# Designing a minibinder for an Ignavibacteria anti-sigma factor antagonist

Target, the anti-sigma factor antagonist from Ignavibacteria bacterium: MTENEQITERLVDETLIVALSGQFTGGEESEAFQTVLQRALVNGSKTVVVDLERVAYINSSFIGGLLAAHTSISRKGGAIVLCNVPEALQQILHVTRLDNVFDSYSSVDEALDAHNNDQ

Starting binder: SPGEEYIFDFVINGKKFRMIIKDPLKGILEFELPENLTQEERIKIAILAMKKFNEFLEEYLKALQ

Modelled complex:
């Protein structure tokens, strides 16, 4: 909606699926992603699934932005989860213990099953 | 070349950590982290590691052409 080439959104029940593609380097595309997360917070989405399957690059500030958004959404009883996390990022999150902050799944369908079945 | 490892050393708050890239294309990494890291330091490590891996991978892919 805001960036049709790099960010797509679709709503499945109360879960927002945000698919990212291309490079996220701190420019307008990164601001658009933060706007999507803020809108999800305001609208009270229970779960935001961030799909990284088509991401080519995530800059260093992206991790901080996800952590901030996760904290805010969690305070309202929601969650940010990741799927299709690139192997290097997953290992970085694991060794730094940040994987305890973000649940991650190998596919969007697995993320949906895990969070829709918890209700 | 097969079996080659690429080693990067970093310093954060006077603490040294090491990232070892074992397979750049598959994203296989190893780390040597100091003890007693705060969560803020863990976040800084993750940010630096991701930045360095991305920079290395870009150069690595160019060298393959």
């Amino acid at each position: 909606m805001t960036e049709n080439e790099q960010i797509t959104e679709r709503l499945v029940d109360e879960t927002l699926i945000v698919a990212l593609s291309g490079q996220f380097t701190g420019g307008e595309e990164s601001e658009a992603f933060q706007t999507v997360l803020q809108r999800a917070l305001v609208n009270g989405s229970k779960t935001v699934v961030v799909d990284l399957e088509r991401v080519a690059y995530i800059n260093s500030s992206f991790i901080g932005g996800l952590l901030a958004a996760h904290t805010s959404i969690s305070r309202k009883g929601g969650a940010i989860v990741l799927c299709n996390v690139p192997e290097a990022l997953q290992q970085i999150l694991h060794v730094t213990r940040l994987d305890n902050v973000f649940d991650s799944y190998s596919s969007v369908d697995e993320a949906l099953d895990a969070h829709n079945n918890d209700q | 070349s097969p079996g080659e490892e690429y080693i990067f050393d970093f310093v954060i708050n006077g603490k040294k950590f090491r990232m070892i890239i074992k397979d750049p294309l598959k994203g296989i990494l190893e780390f040597e982290l100091p003890e007693n890291l705060t969560q803020e330091e863990r976040i800084k490590i993750a940010i630096l590691a991701m930045k360095k891996f991305n920079e290395f991978l870009e150069e690595y892919l160019k060298a393959l052409q």

All structures and binding outcomes here are computational predictions, and none has been measured.

## 1. M50L/N54D

The starting binder is the first template, meaning the best design so far. In its first helix, M50 contacts target L89 and I92, while N54 touches target Y57 and hydrogen-bonds to the I58 backbone. What does M50L/N54D do?

Prediction: The modelled interaction gets weaker, so the template stays. L50 reaches target I58, I63 and I92 but not L89, and D54 keeps only the Y57 contact. Losing the backbone hydrogen bond may contribute.

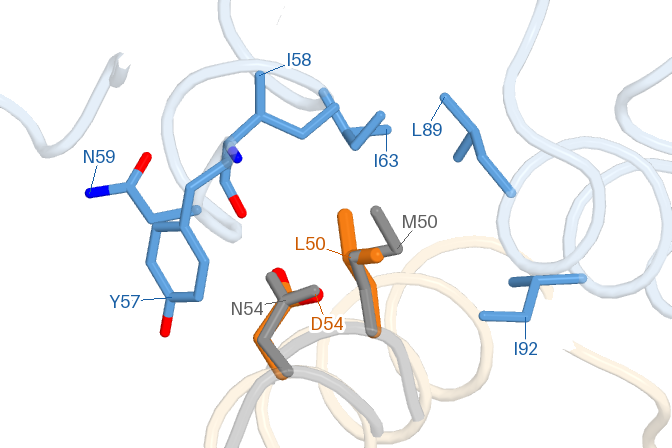
M50L/N54D near target Y57, I58, L89 and I92, with old side chains gray, new ones orange and target residues blue. The close-ups each come from a single predicted structure, whose polar contacts are dashed; only those that persist from model to model count as bonds in the text.

## 2. F31V/I43V/N54M

Binder F31, on the third strand, covers target I92 and V95. Helix residue I43 meets target L67 and L98, and N54 bonds to I58. How does F31V/I43V/N54M fare?

Prediction: It is a far poorer predicted binder, with no reliable placement. Smaller valines may leave hydrophobic surface uncovered, and methionine cannot donate asparagine's hydrogen bond.

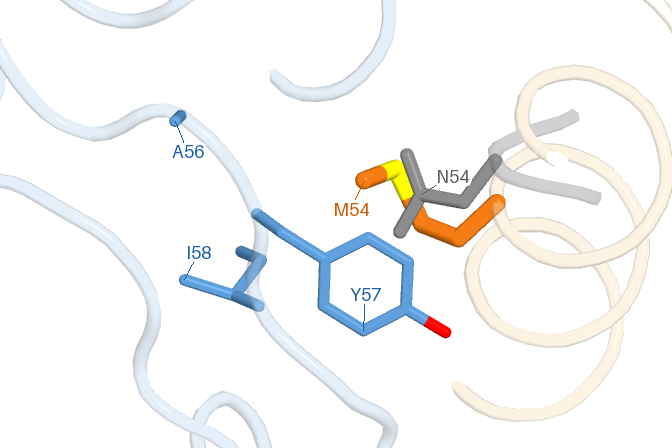
N54M beside target A56, Y57 and I58.

## 3. I28F/L33A/K51V

The binder's strand residue I28 grazes target E87 and Q91, loop residue L33 rests on target V95, and helix residue K51 brushes target S60. What follows from I28F/L33A/K51V?

Prediction: Predicted affinity decreases, and the binding mode becomes uncertain. Alanine may be too short to cover V95.

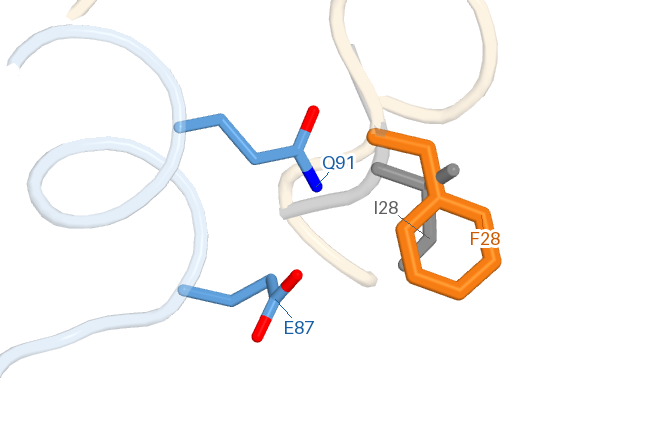
I28F near target E87 and Q91.

## 4. L29Y/R42S/N54M

On the binder's strand, L29 contacts target A88 and I92 and hydrogen-bonds through its backbone to Q91. In the helix, R42 touches target T96 near the like-charged R97, and N54 meets Y57 and I58. What about L29Y/R42S/N54M?

Prediction: The modelled interaction gets much weaker, with no dependable structure. Any relief of charge repulsion may be outweighed by lost packing or hydrogen bonding.

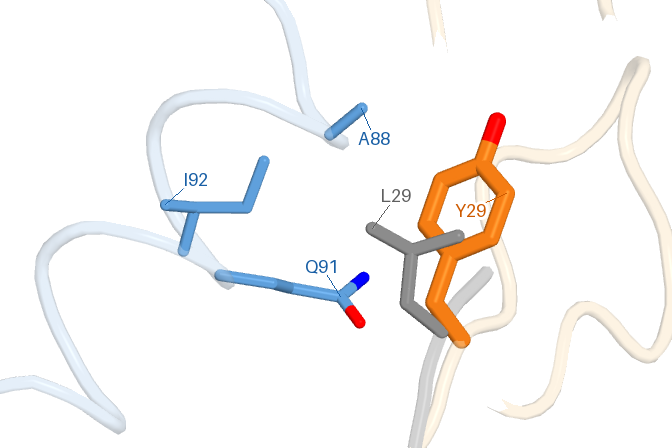
L29Y, overlaid on the template's pose, near target A88, Q91 and I92.

## 5. I45E/M50F/N54D

Along the binder's helix, I45 touches target T96, M50 meets L89 and I92, and N54 meets Y57 and I58. How does I45E/M50F/N54D compare?

Prediction: This candidate is a poorer predicted binder and cannot be placed confidently. Putting a charge where isoleucine packed could be costly, though no replacement is isolated.

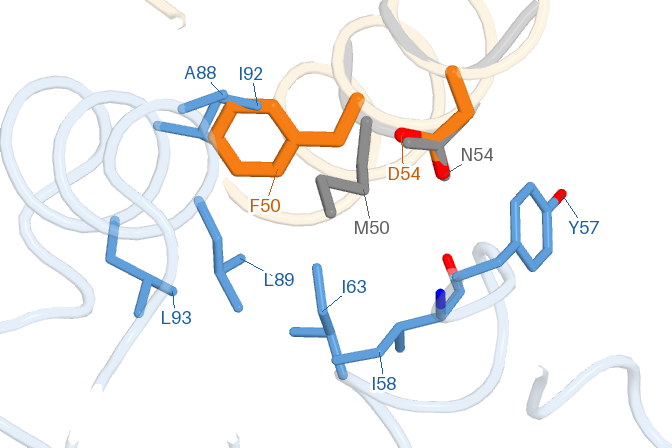
M50F/N54D, overlaid on the template's pose, near target Y57, I58, L89 and I92.

## 6. L29F/I47L/F53Y

Binder L29 lies against target A88 and I92, while helix residues I47 and F53 touch target S60 and A88, respectively. What does L29F/I47L/F53Y change?

Prediction: Predicted affinity decreases, and the pose is unresolved. These replacements are chemically mild, so the surface around A88 may be sensitive to added bulk.

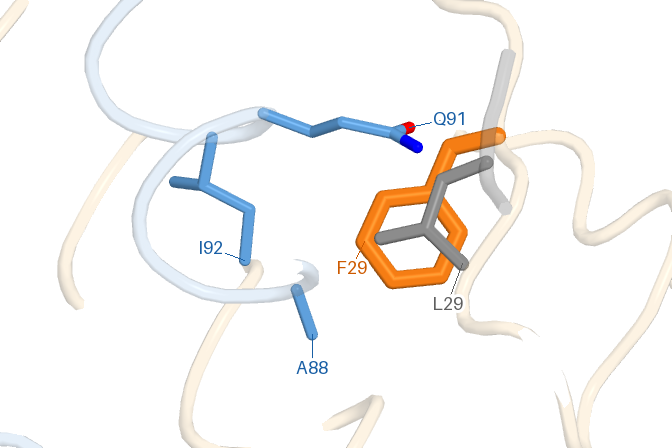
L29F beside target A88, Q91 and I92.

## 7. L29I/I47R/N54D

Binder L29 contacts target A88, Q91 and I92, I47 contacts S60, and N54 contacts Y57 and I58. Where does L29I/I47R/N54D lead?

Prediction: To a far weaker modelled interaction, without a trustworthy pose. Arginine's long, charged side chain may be hard to accommodate beside S60.

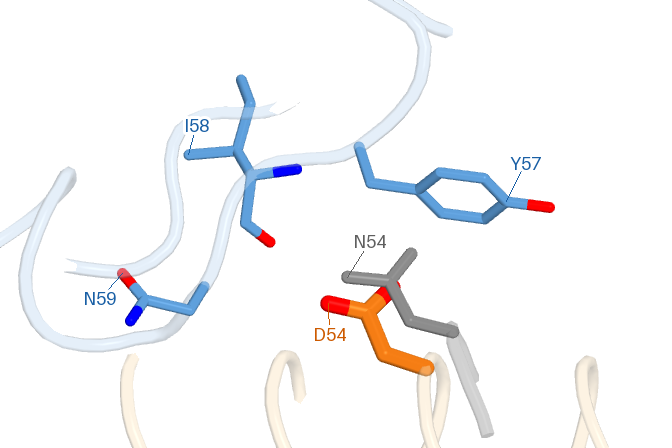
N54D near target Y57, I58 and N59.

## 8. I45Y

I45, in the binder's helix, rests on target T96. What is the effect of I45Y alone?

Prediction: The candidate is a poorer predicted binder, with an uncertain orientation. This position seems to prefer a compact aliphatic side chain to a large ring.

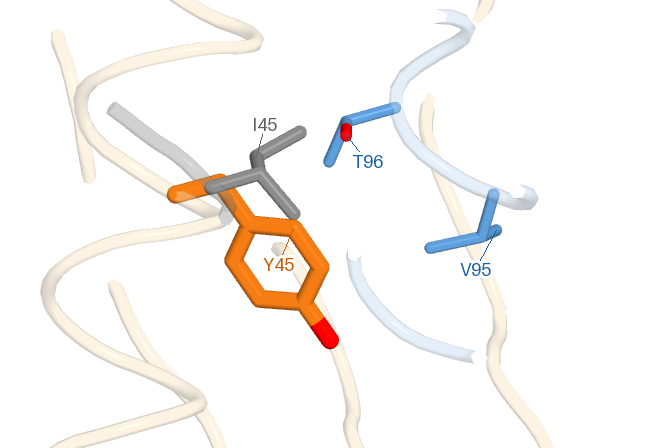
I45Y beside target V95 and T96.

## 9. R42G/A49V

Binder R42 touches target T96 close to R97, and A49, further along the helix, touches target I92. How does R42G/A49V perform?

Prediction: Predicted affinity decreases, and no clear binding mode emerges. Glycine gives up side-chain packing and tends to destabilize helices, which may explain the result.

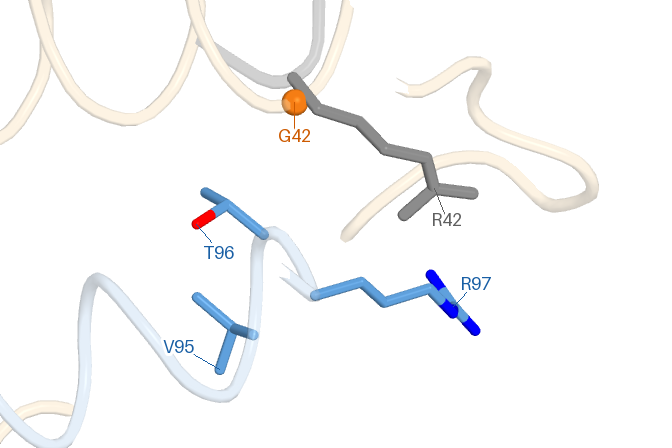
R42G near target V95, T96 and R97.

## 10. A46L

The binder's small helix residue A46 contacts target I63 and T96. What happens with A46L?

Prediction: The modelled interaction gets weaker. L46 leaves T96 and reaches target I63, I92, L93 and L98. That looks chemically suitable, so the contacts do not explain the decline on this template.

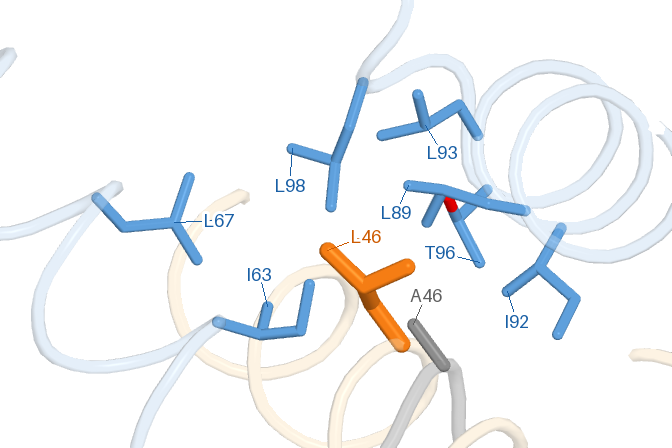
A46L among target I63, I92, L93, T96 and L98.

## 11. F31I/R42M/I47T

Binder F31 covers target I92 and V95, R42 touches T96, and I47 touches S60. What comes of F31I/R42M/I47T?

Prediction: A poorer predicted binder results, its placement doubtful. Losing the broad ring over I92 and V95 is one possible cause, as with F31V.

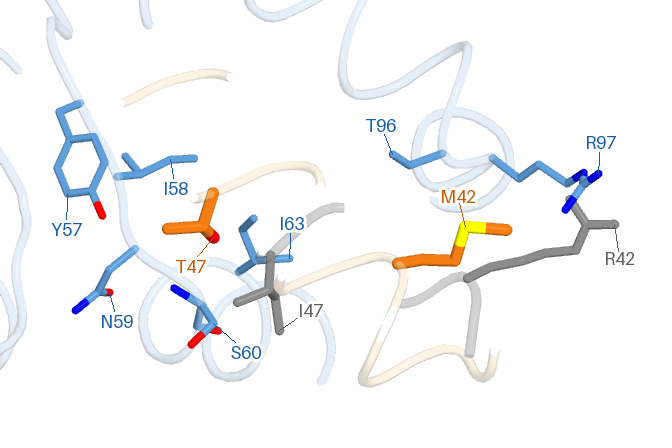
I47T/R42M near target S60, I63, T96 and R97.

## 12. I43L/M50Y

In the binder's helix, I43 contacts target L67 and L98, and M50 contacts L89 and I92. How does I43L/M50Y compare?

Prediction: Predicted affinity increases, and this candidate becomes the template. L43 only skims target I63, G64, L67 and L98, while Y50 keeps L89 and I92 and adds I58. The ring plausibly bridges the target's loop and helix, though the replacements are not tested separately here.

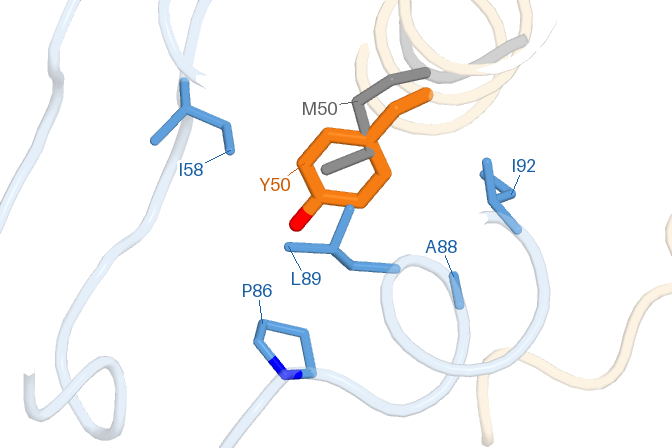
M50Y near target I58, L89 and I92.

## 13. I47V/K51I

On the new template, helix residue I47 touches target S60, and K51 has no consistent target contact. What does I47V/K51I do?

Prediction: The modelled interaction gets weaker, so the template stays. V47 contacts target N59, S60 and I63, and I51 reaches Y57 and N59. These added contacts do not explain the result, although both new residues form helices less readily than lysine.

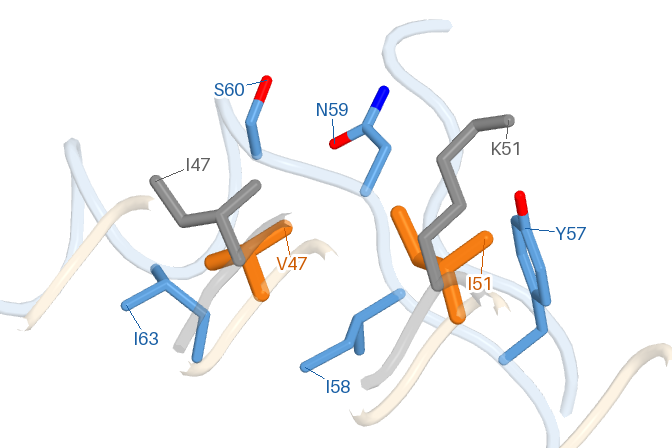
I47V/K51I near target Y57, N59, S60 and I63.

## 14. R42L/I47R/Y50R

Binder R42 now contacts target T96 and R97 and hydrogen-bonds to the T96 backbone. I47 touches target S60, and Y50 spans I58, L89 and I92. How does R42L/I47R/Y50R fare?

Prediction: Predicted affinity decreases sharply, and no reliable pose remains. Leucine cannot make arginine's hydrogen bond, and R50 probably brings charge into a hydrophobic patch.

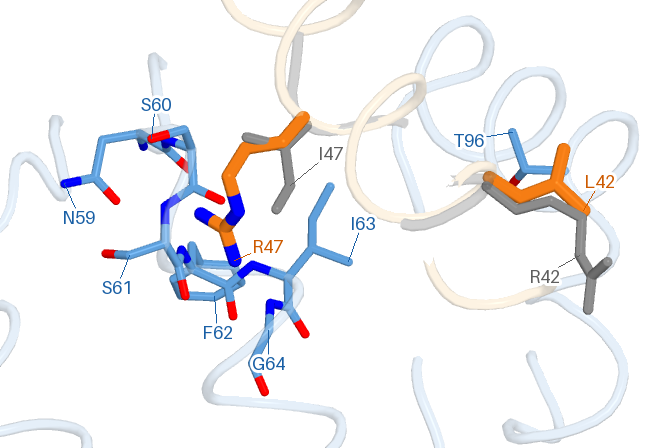
R42L/I47R, overlaid on the template's pose, near target S60, I63 and T96.

## 15. A46L/A49T/N54D

Here the binder's helix residues A46, A49 and N54 touch target T96, I92 and Y57, respectively. What follows from A46L/A49T/N54D?

Prediction: This is a better predicted binder and becomes the template. L46 nestles among target I63, L67, I92, L93 and L98, T49 grazes I92, and D54 hydrogen-bonds to Y57. Binder Y50 gains a hydrogen bond to the target I58 backbone and contact with N59. Binder L43 settles against target L98, while I47 leaves S60.

A46L and N54D both appeared in weaker candidates earlier, so their value probably depends on their neighbors.

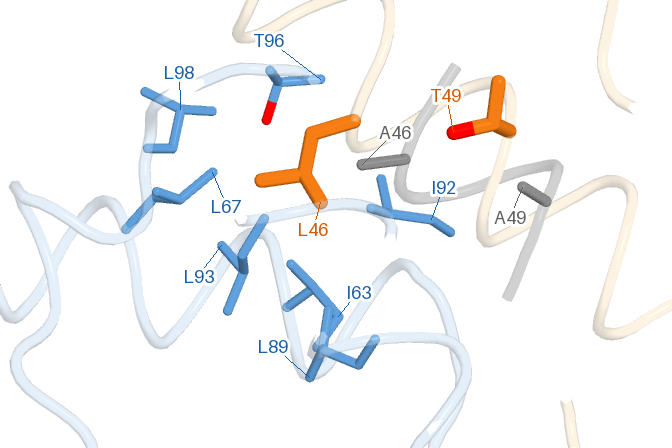
A46L/A49T among target I63, L67, I92, L93 and L98.

## 16. Y50M

Binder Y50 contacts target I58, N59, I63, L89 and I92 and hydrogen-bonds to the I58 backbone. What does Y50M, restoring the starting residue, do?

Prediction: The modelled interaction gets far weaker and loses its defined pose. This single replacement shows how much the template relies on Y50, probably for both its ring and its hydroxyl. It also suggests that L46 needs Y50, since candidate 10 likewise paired L46 with methionine.

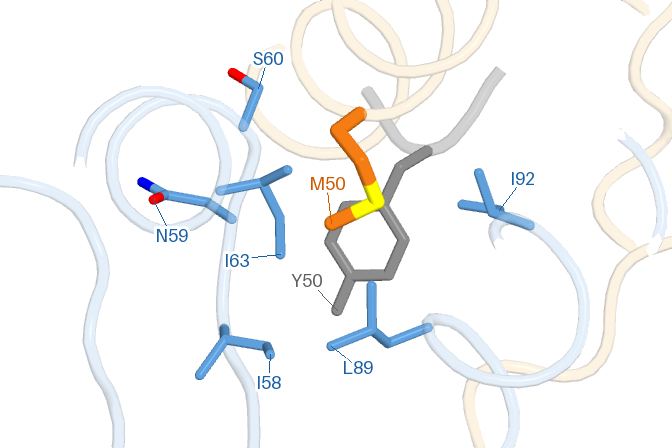
Y50M near target I58, N59, I63, L89 and I92.

## 17. L33W/R42H

Binder loop residue L33 rests on target V95, and R42 touches T96 near R97. How does L33W/R42H perform?

Prediction: It is a much poorer predicted binder, with no dependable placement. Tryptophan may crowd V95, or histidine may lack arginine's reach.

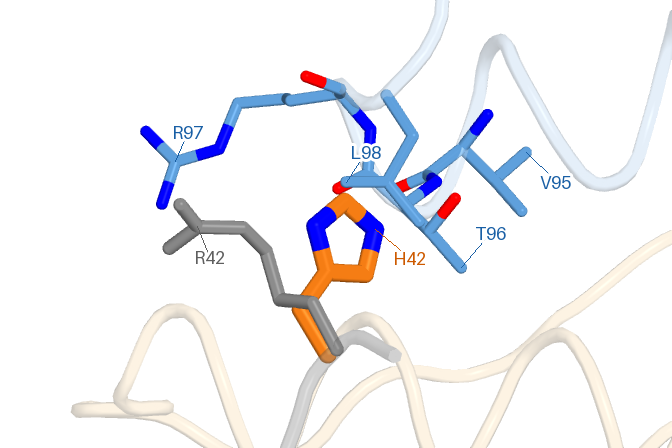
R42H, overlaid on the template's pose, near target V95, T96 and R97.

## 18. L57Q

The binder's helix residue L57 makes no lasting contact with the target. What is the effect of L57Q?

Prediction: Predicted affinity increases, and the replacement joins the template. Q57 also has no consistent target contact, so the contacts do not explain the gain. An indirect effect on the binder's helix is possible.

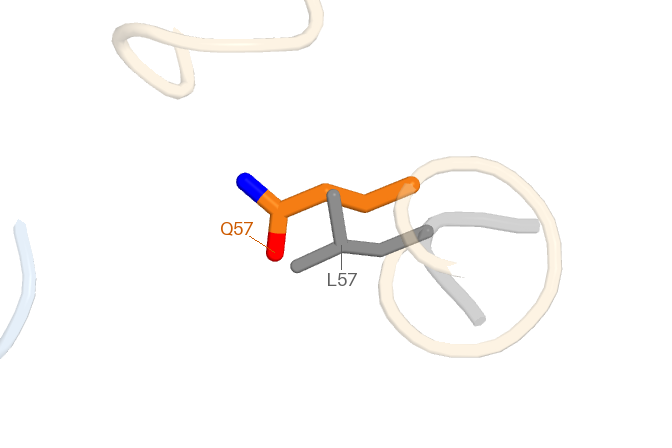
L57Q, with no target residue close enough to be drawn.

## 19. G27H/F53I

On the binder's strand, G27 makes a backbone hydrogen bond to target Q91, while helix residue F53 rests on target A88. What comes of G27H/F53I?

Prediction: The modelled interaction gets much weaker, so the template stays. H27 merely brushes target A88 and Q91, and I53 grazes I92. Binder D54 gains contact with target N59 and a bond to the S60 backbone, but Y50 loses its bond to I58. The binder may have shifted away from its anchors.

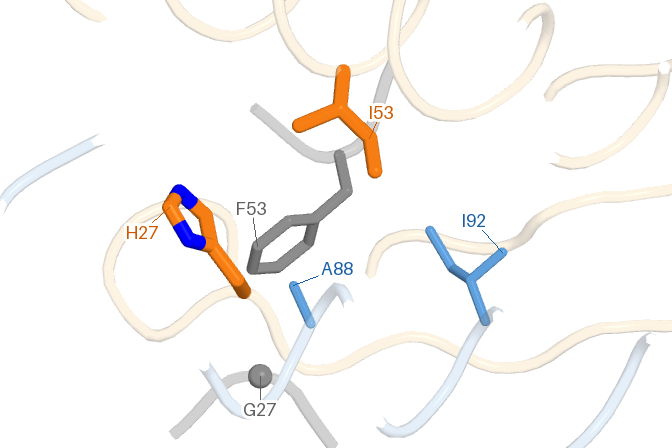
G27H/F53I near target A88 and I92.

## The best design and what the target favors

Candidate 18 is best overall, carrying I43L/A46L/A49T/M50Y/N54D/L57Q. It is a far better predicted binder than the start, with a confidently modelled interface.

Final binder: SPGEEYIFDFVINGKKFRMIIKDPLKGILEFELPENLTQEERLKILILTYKKFDEFQEEYLKALQ

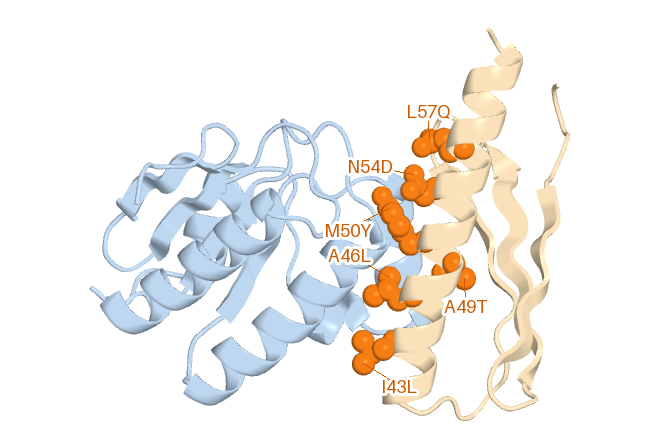
The whole final complex, with the target pale blue, the binder pale orange and side chains that differ from the start as orange spheres.

The predictions favor a binder helix that covers the hydrophobic surface formed by target I63, L67, L89, I92, L93 and L98. Tyrosine at binder position 50 has the clearest support, packing against this surface while bonding to the target's I58 backbone. Alongside it, leucine suits position 46, flanked by aliphatic L43, I45 and I47.

At the edges, the favored design keeps binder G27 and L29 for backbone bonds to target Q91, with L29, F31, L33 and F53 covering target A88, I92 and V95. Binder D54 bonds to target Y57, and R42 bonds to the T96 backbone despite the nearby R97. Away from the target, glutamine is favored over leucine at binder position 57.

The predictions argue against tyrosine at binder position 45 and against pairing L46 with M50. Less certainly, because those replacements came in groups, they disfavor replacing R42, shrinking F31 or F53, putting rings at 27, 29 or 33, and adding charge at 45, 47 or 50. Extra contacts alone do not ensure higher predicted affinity.